User: Which surface does this minibinder cover on its target, a DUF3892 domain-containing protein from Kordiimonas?

Target: MPSTYDVSAVRKDESLNSFEQVTHLYVPSYDGSFWEIPQEEAIEGIRCGRFEFYIGVEGHKRQKLVIARGPYGYYLKTSDDKLEPLSLLSLPEPKEEMLA

Starting binder: SIIAEFRRRASQVSGLPPREQVALLREIIEIYAQFAKENSPEATLEVARQLKAAVEEEFPTFSPQAQRAARKFLAFLADQVRELEREVAEEAAQ

Reply: It covers mostly loops. The target offers a G70, P71, Y72 stretch and hydrophobic F19 and L83, along with charged E20, R69 and E84. The 94-residue binder meets them with helices 2 and 4. All structures and binding outcomes here are predicted from models of the complex, not measured.

User: Call the best design so far the template. What does the binder replacement K37A do in helix 2?

Reply: Predicted binding is essentially unchanged, so the template stays. Alanine gives up the salt bridge from K37 to target E84 and makes no lasting contact, which suggests that this charge pair adds little.

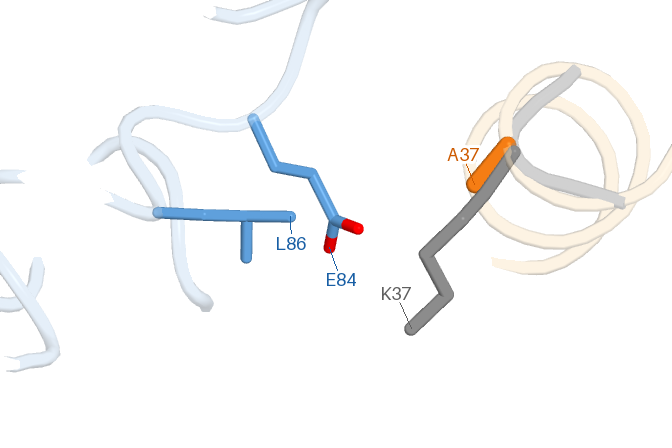
K37A near target E84 and L86, with the old side chain gray, the new one orange and target residues blue. Here and below, any dashes link polar atoms that lie close in one sampled model; some don't hold up in repeat predictions, and the text doesn't count them.

User: And A75L, in helix 4?

Reply: This variant ranks better and becomes the template. Alanine only grazes target R69, whereas leucine rests against it, probably using the nonpolar part of the arginine side chain. Binder E30 also loses its contact with target N17 and its closeness to the like charge of E84.

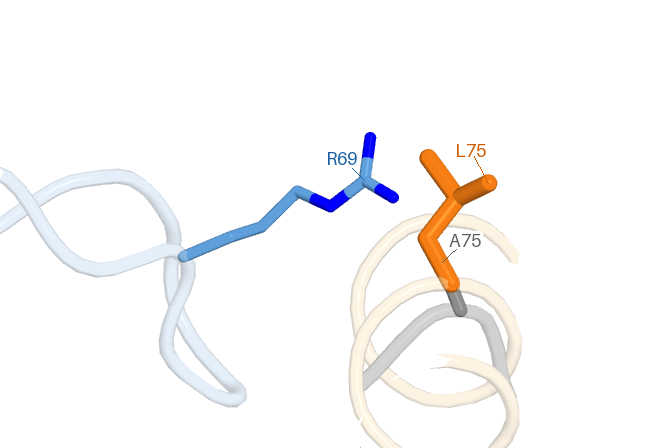
A75L beside target R69.

User: What about I29N, in helix 2?

Reply: Predicted binding is far weaker, and isoleucine stays. I29 lies against target P71 and Y72, while the asparagine variant cannot be placed reliably on the target. A plausible reason is the cost of burying a polar amide against those two rings.

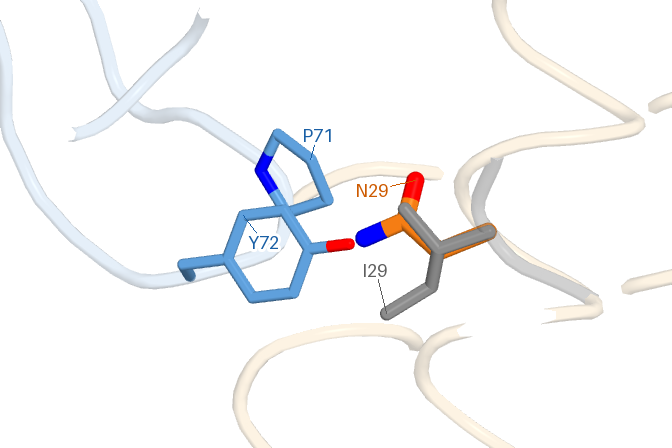
I29N laid onto the template's pose, with target P71 and Y72.

User: How does I29A fare together with A69Q, in helix 4?

Reply: The pair is predicted to strengthen binding, and both are carried forward. A29 keeps contact with target Y72 but loses P71, while Q69 hydrogen bonds to the P71 backbone, where alanine has no stable contact.

Around target Y72, binder R26 gains a backbone hydrogen bond, E30 trades its hydrogen bond for one involving backbone, and K72 gains packing. Neither replacement can be credited alone.

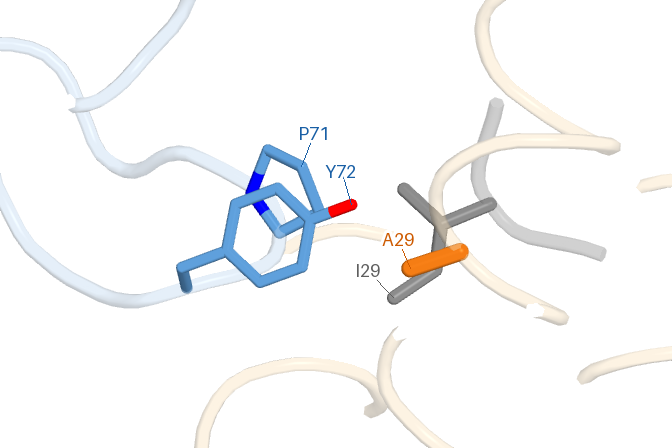
I29A with target P71 and Y72.

User: What happens with K72A, in the binder's helix 4?

Reply: It is predicted to be tolerated, without a gain, so K72 remains. Lysine leans on target Y72, while alanine only skims the loop from G70 to G73. That packing appears dispensable.

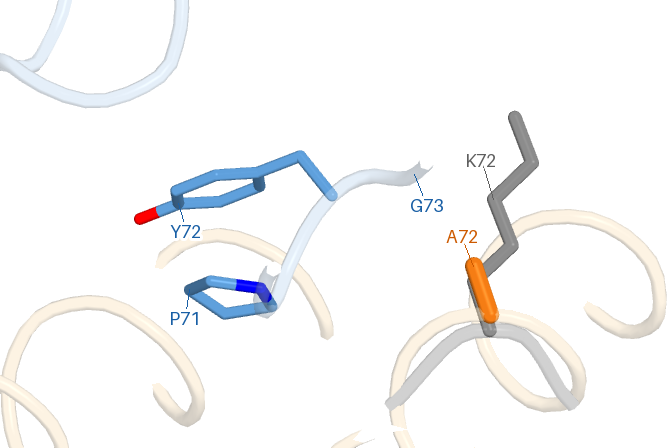
K72A facing target P71, Y72 and G73.

User: And K37N?

Reply: It ranks far worse and is dropped. The salt bridge to target E84 becomes a hydrogen bond, binder E30 loses its backbone hydrogen bond with target Y72, and A29 picks up target P71. Since alanine is tolerated here, losing the charge is an unlikely explanation. Asparagine's poor fit to helices may matter more.

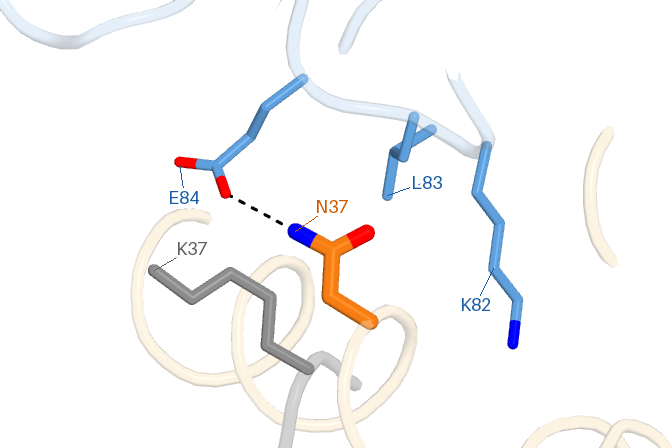
K37N near target K82, L83 and E84.

User: What does A33V do, in helix 2?

Reply: Predicted binding is stronger, making this the new template. Alanine touches target F19, and valine reaches both F19 and L83. Its two extra methyl groups seem to fill space between these hydrophobic side chains.

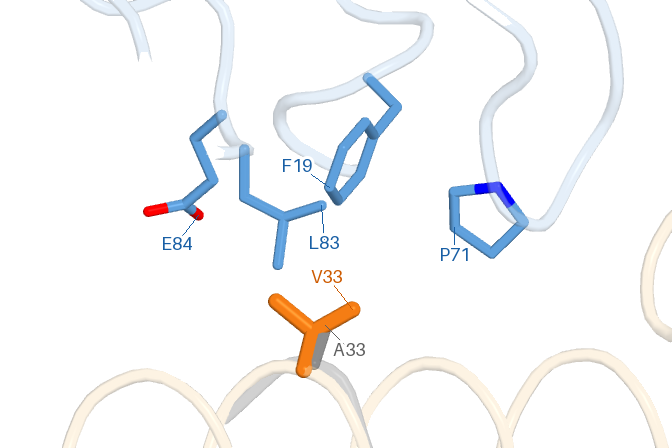
A33V among target F19, P71, L83 and E84.

User: How does K37A fare on this template?

Reply: It again ranks about level, and lysine is kept. Both the packing and the salt bridge with target E84 disappear, while binder Q80 gains contact with target L83. Pairing with E84 still looks optional.

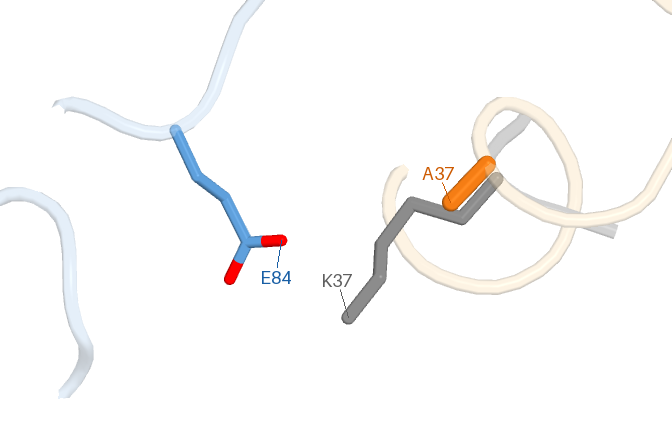
K37A beside target E84.

User: What about L75I with F76Y, both in helix 4?

Reply: Together they are predicted to be very damaging, and neither is kept. I75 still meets target R69, and Y76, like phenylalanine, covers G70, P71 and L83, so the contacts do not explain the drop. Burying tyrosine's hydroxyl could be costly, as could placing a beta-branched isoleucine in the helix.

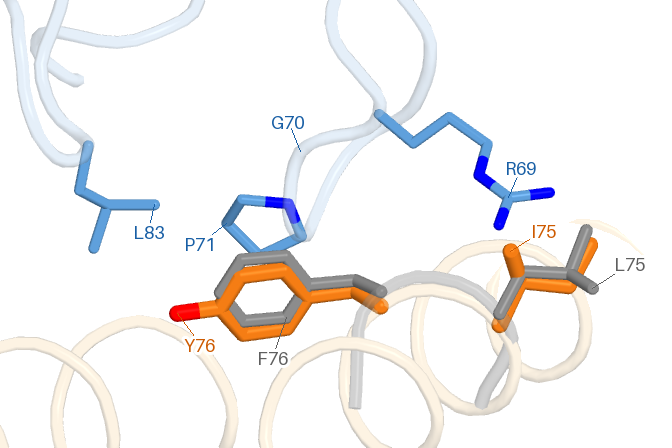
L75I and F76Y with target R69, G70, P71 and L83.

User: And R26P with K37R, in helix 2?

Reply: This variant ranks worse, so the template stands. Proline retains packing and a backbone hydrogen bond with target Y72 but loses arginine's salt bridge to E20. R37 keeps the salt bridge to target E84 without lysine's packing.

Binder A29 gains target P71, but Q69 loses its bond to that residue, and E30 and K72 lose their contacts with target Y72. Proline may disturb the helix, though its effect cannot be separated from that of K37R.

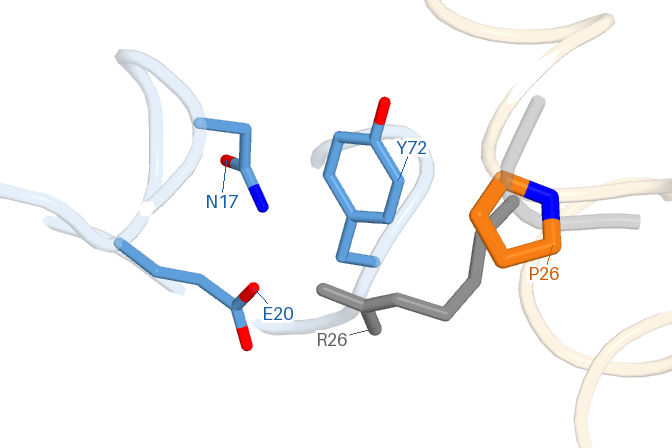
R26P near target N17, E20 and Y72.

User: What comes of A29V?

Reply: Predicted binding holds steady, and A29 stays. Valine touches target P71 as well as Y72, and binder Q69 gains contact with Y72. However, binder F73 loses P71 and E30 loses its backbone hydrogen bond with Y72, so gains and losses may cancel.

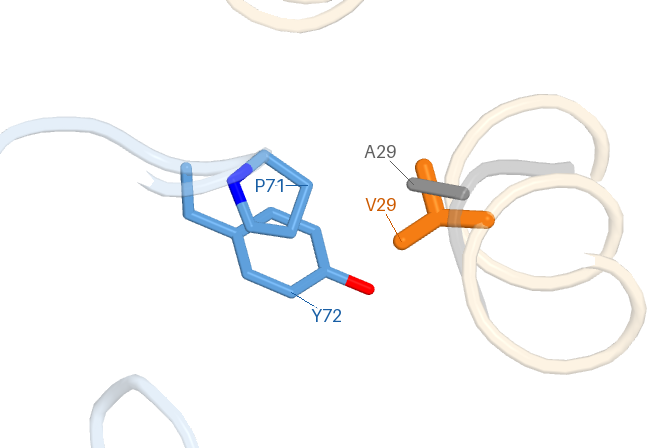
A29V against target P71 and Y72.

User: And V13L, in helix 1?

Reply: The replacement is predicted to be neutral and is not adopted. Neither side chain has a lasting contact with the target, which fits a conservative swap away from the interface.

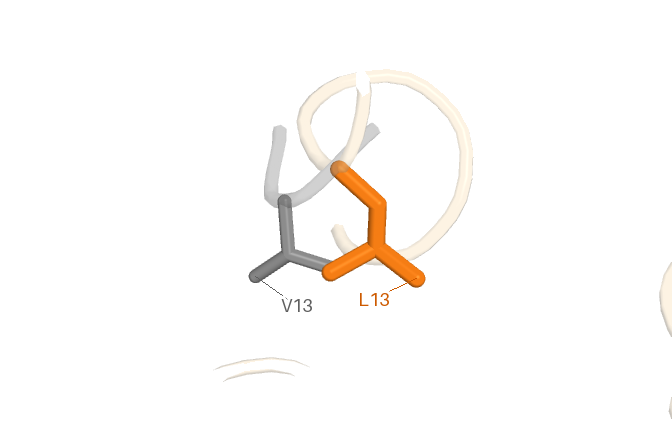
V13L, with no target residue close enough to draw.

User: How about R26L with V33M?

Reply: They are predicted to weaken binding greatly, and both are discarded. L26 still touches target Y72 but loses the backbone hydrogen bond and the salt bridge to E20. M33 adds target P71 to F19 and L83, while binder Q69 loses its bond to P71 and K37 its packing on target E84.

Both variants that remove R26 rank worse, hinting that arginine matters, but each carries a second replacement. Here methionine might also crowd the site.

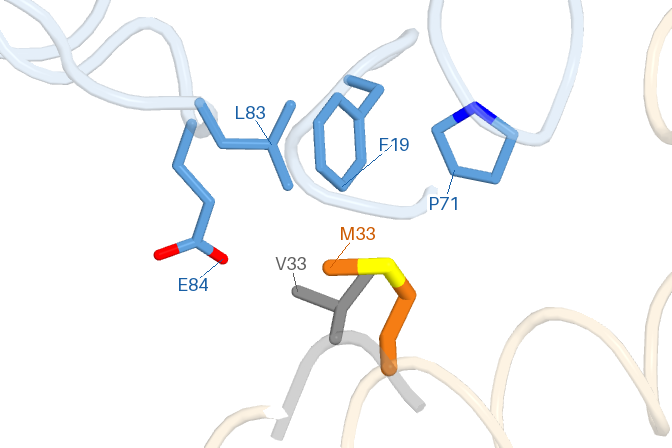
V33M among target F19, P71, L83 and E84.

User: What does E30G do, in helix 2?

Reply: It ranks about the same, leaving E30 in place. Glycine preserves the backbone hydrogen bond with target Y72, so the glutamate side chain seems to contribute little.

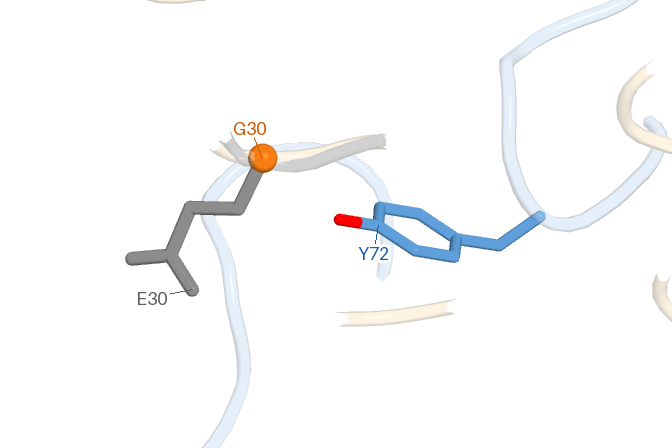
E30G beside target Y72.

User: And L75E?

Reply: Glutamate is predicted to be tolerated, but leucine stays. Packing against target R69 gives way to a salt bridge. Arginine has both a hydrocarbon stem and a charged tip, and engaging either appears to serve similarly.

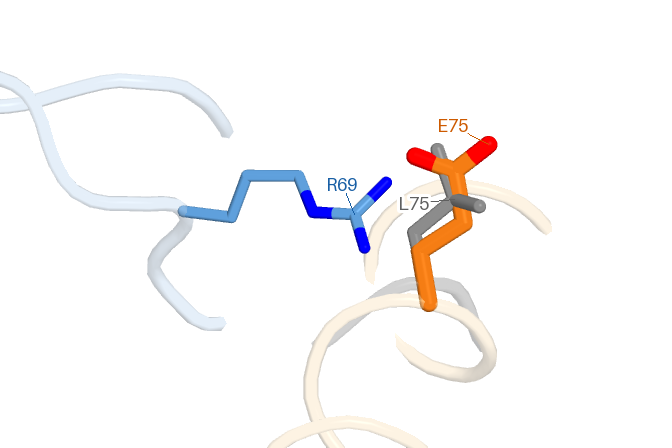
L75E beside target R69.

User: What about Q80I, in helix 4?

Reply: Predicted binding hardly moves, and the template is unchanged. Both side chains only brush target L83, so the added hydrophobic surface probably goes unused.

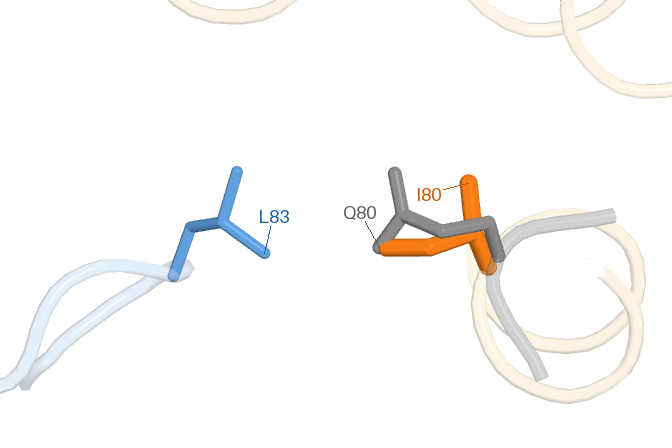
Q80I near target L83.

User: Which design ranks best overall?

Reply: The template carrying I29A, A33V, A69Q and A75L. It ranks far better than the start, and its interface is predicted with confidence.

Final binder: SIIAEFRRRASQVSGLPPREQVALLREIAEIYVQFAKENSPEATLEVARQLKAAVEEEFPTFSPQAQRQARKFLLFLADQVRELEREVAEEAAQ

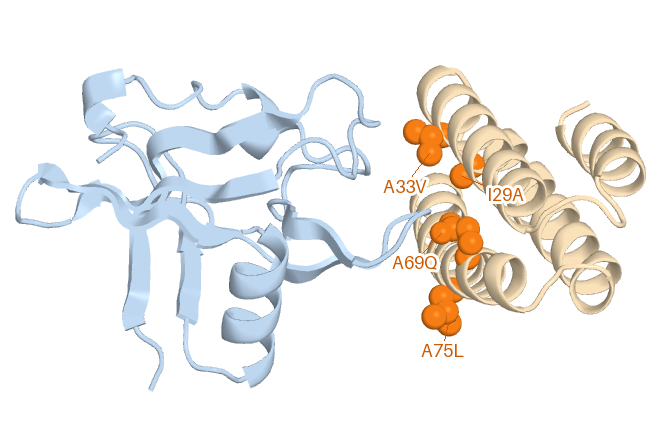
The whole final complex, with the target pale blue, the binder pale orange and side chains that differ from the start as orange spheres.

User: So what does this target want from a binder?

Reply: The predictions favor closely fitted nonpolar contact with target P71, Y72, F19 and L83. On the binder, that means alanine or valine at 29, valine at 33, and the retained F73 and F76. Around these, the best design pairs R26 with target E20, Q69 with the P71 backbone and D79 with R69, although no variant isolates those contacts. Position 75 favors a side chain that reaches target R69, whether leucine or glutamate.

Binder positions 13, 30, 72 and 80 tolerate the replacements tried, and 37 accepts alanine. The predictions disfavor asparagine at 29 or 37, and the pairs L75I with F76Y, R26P with K37R, and R26L with V33M.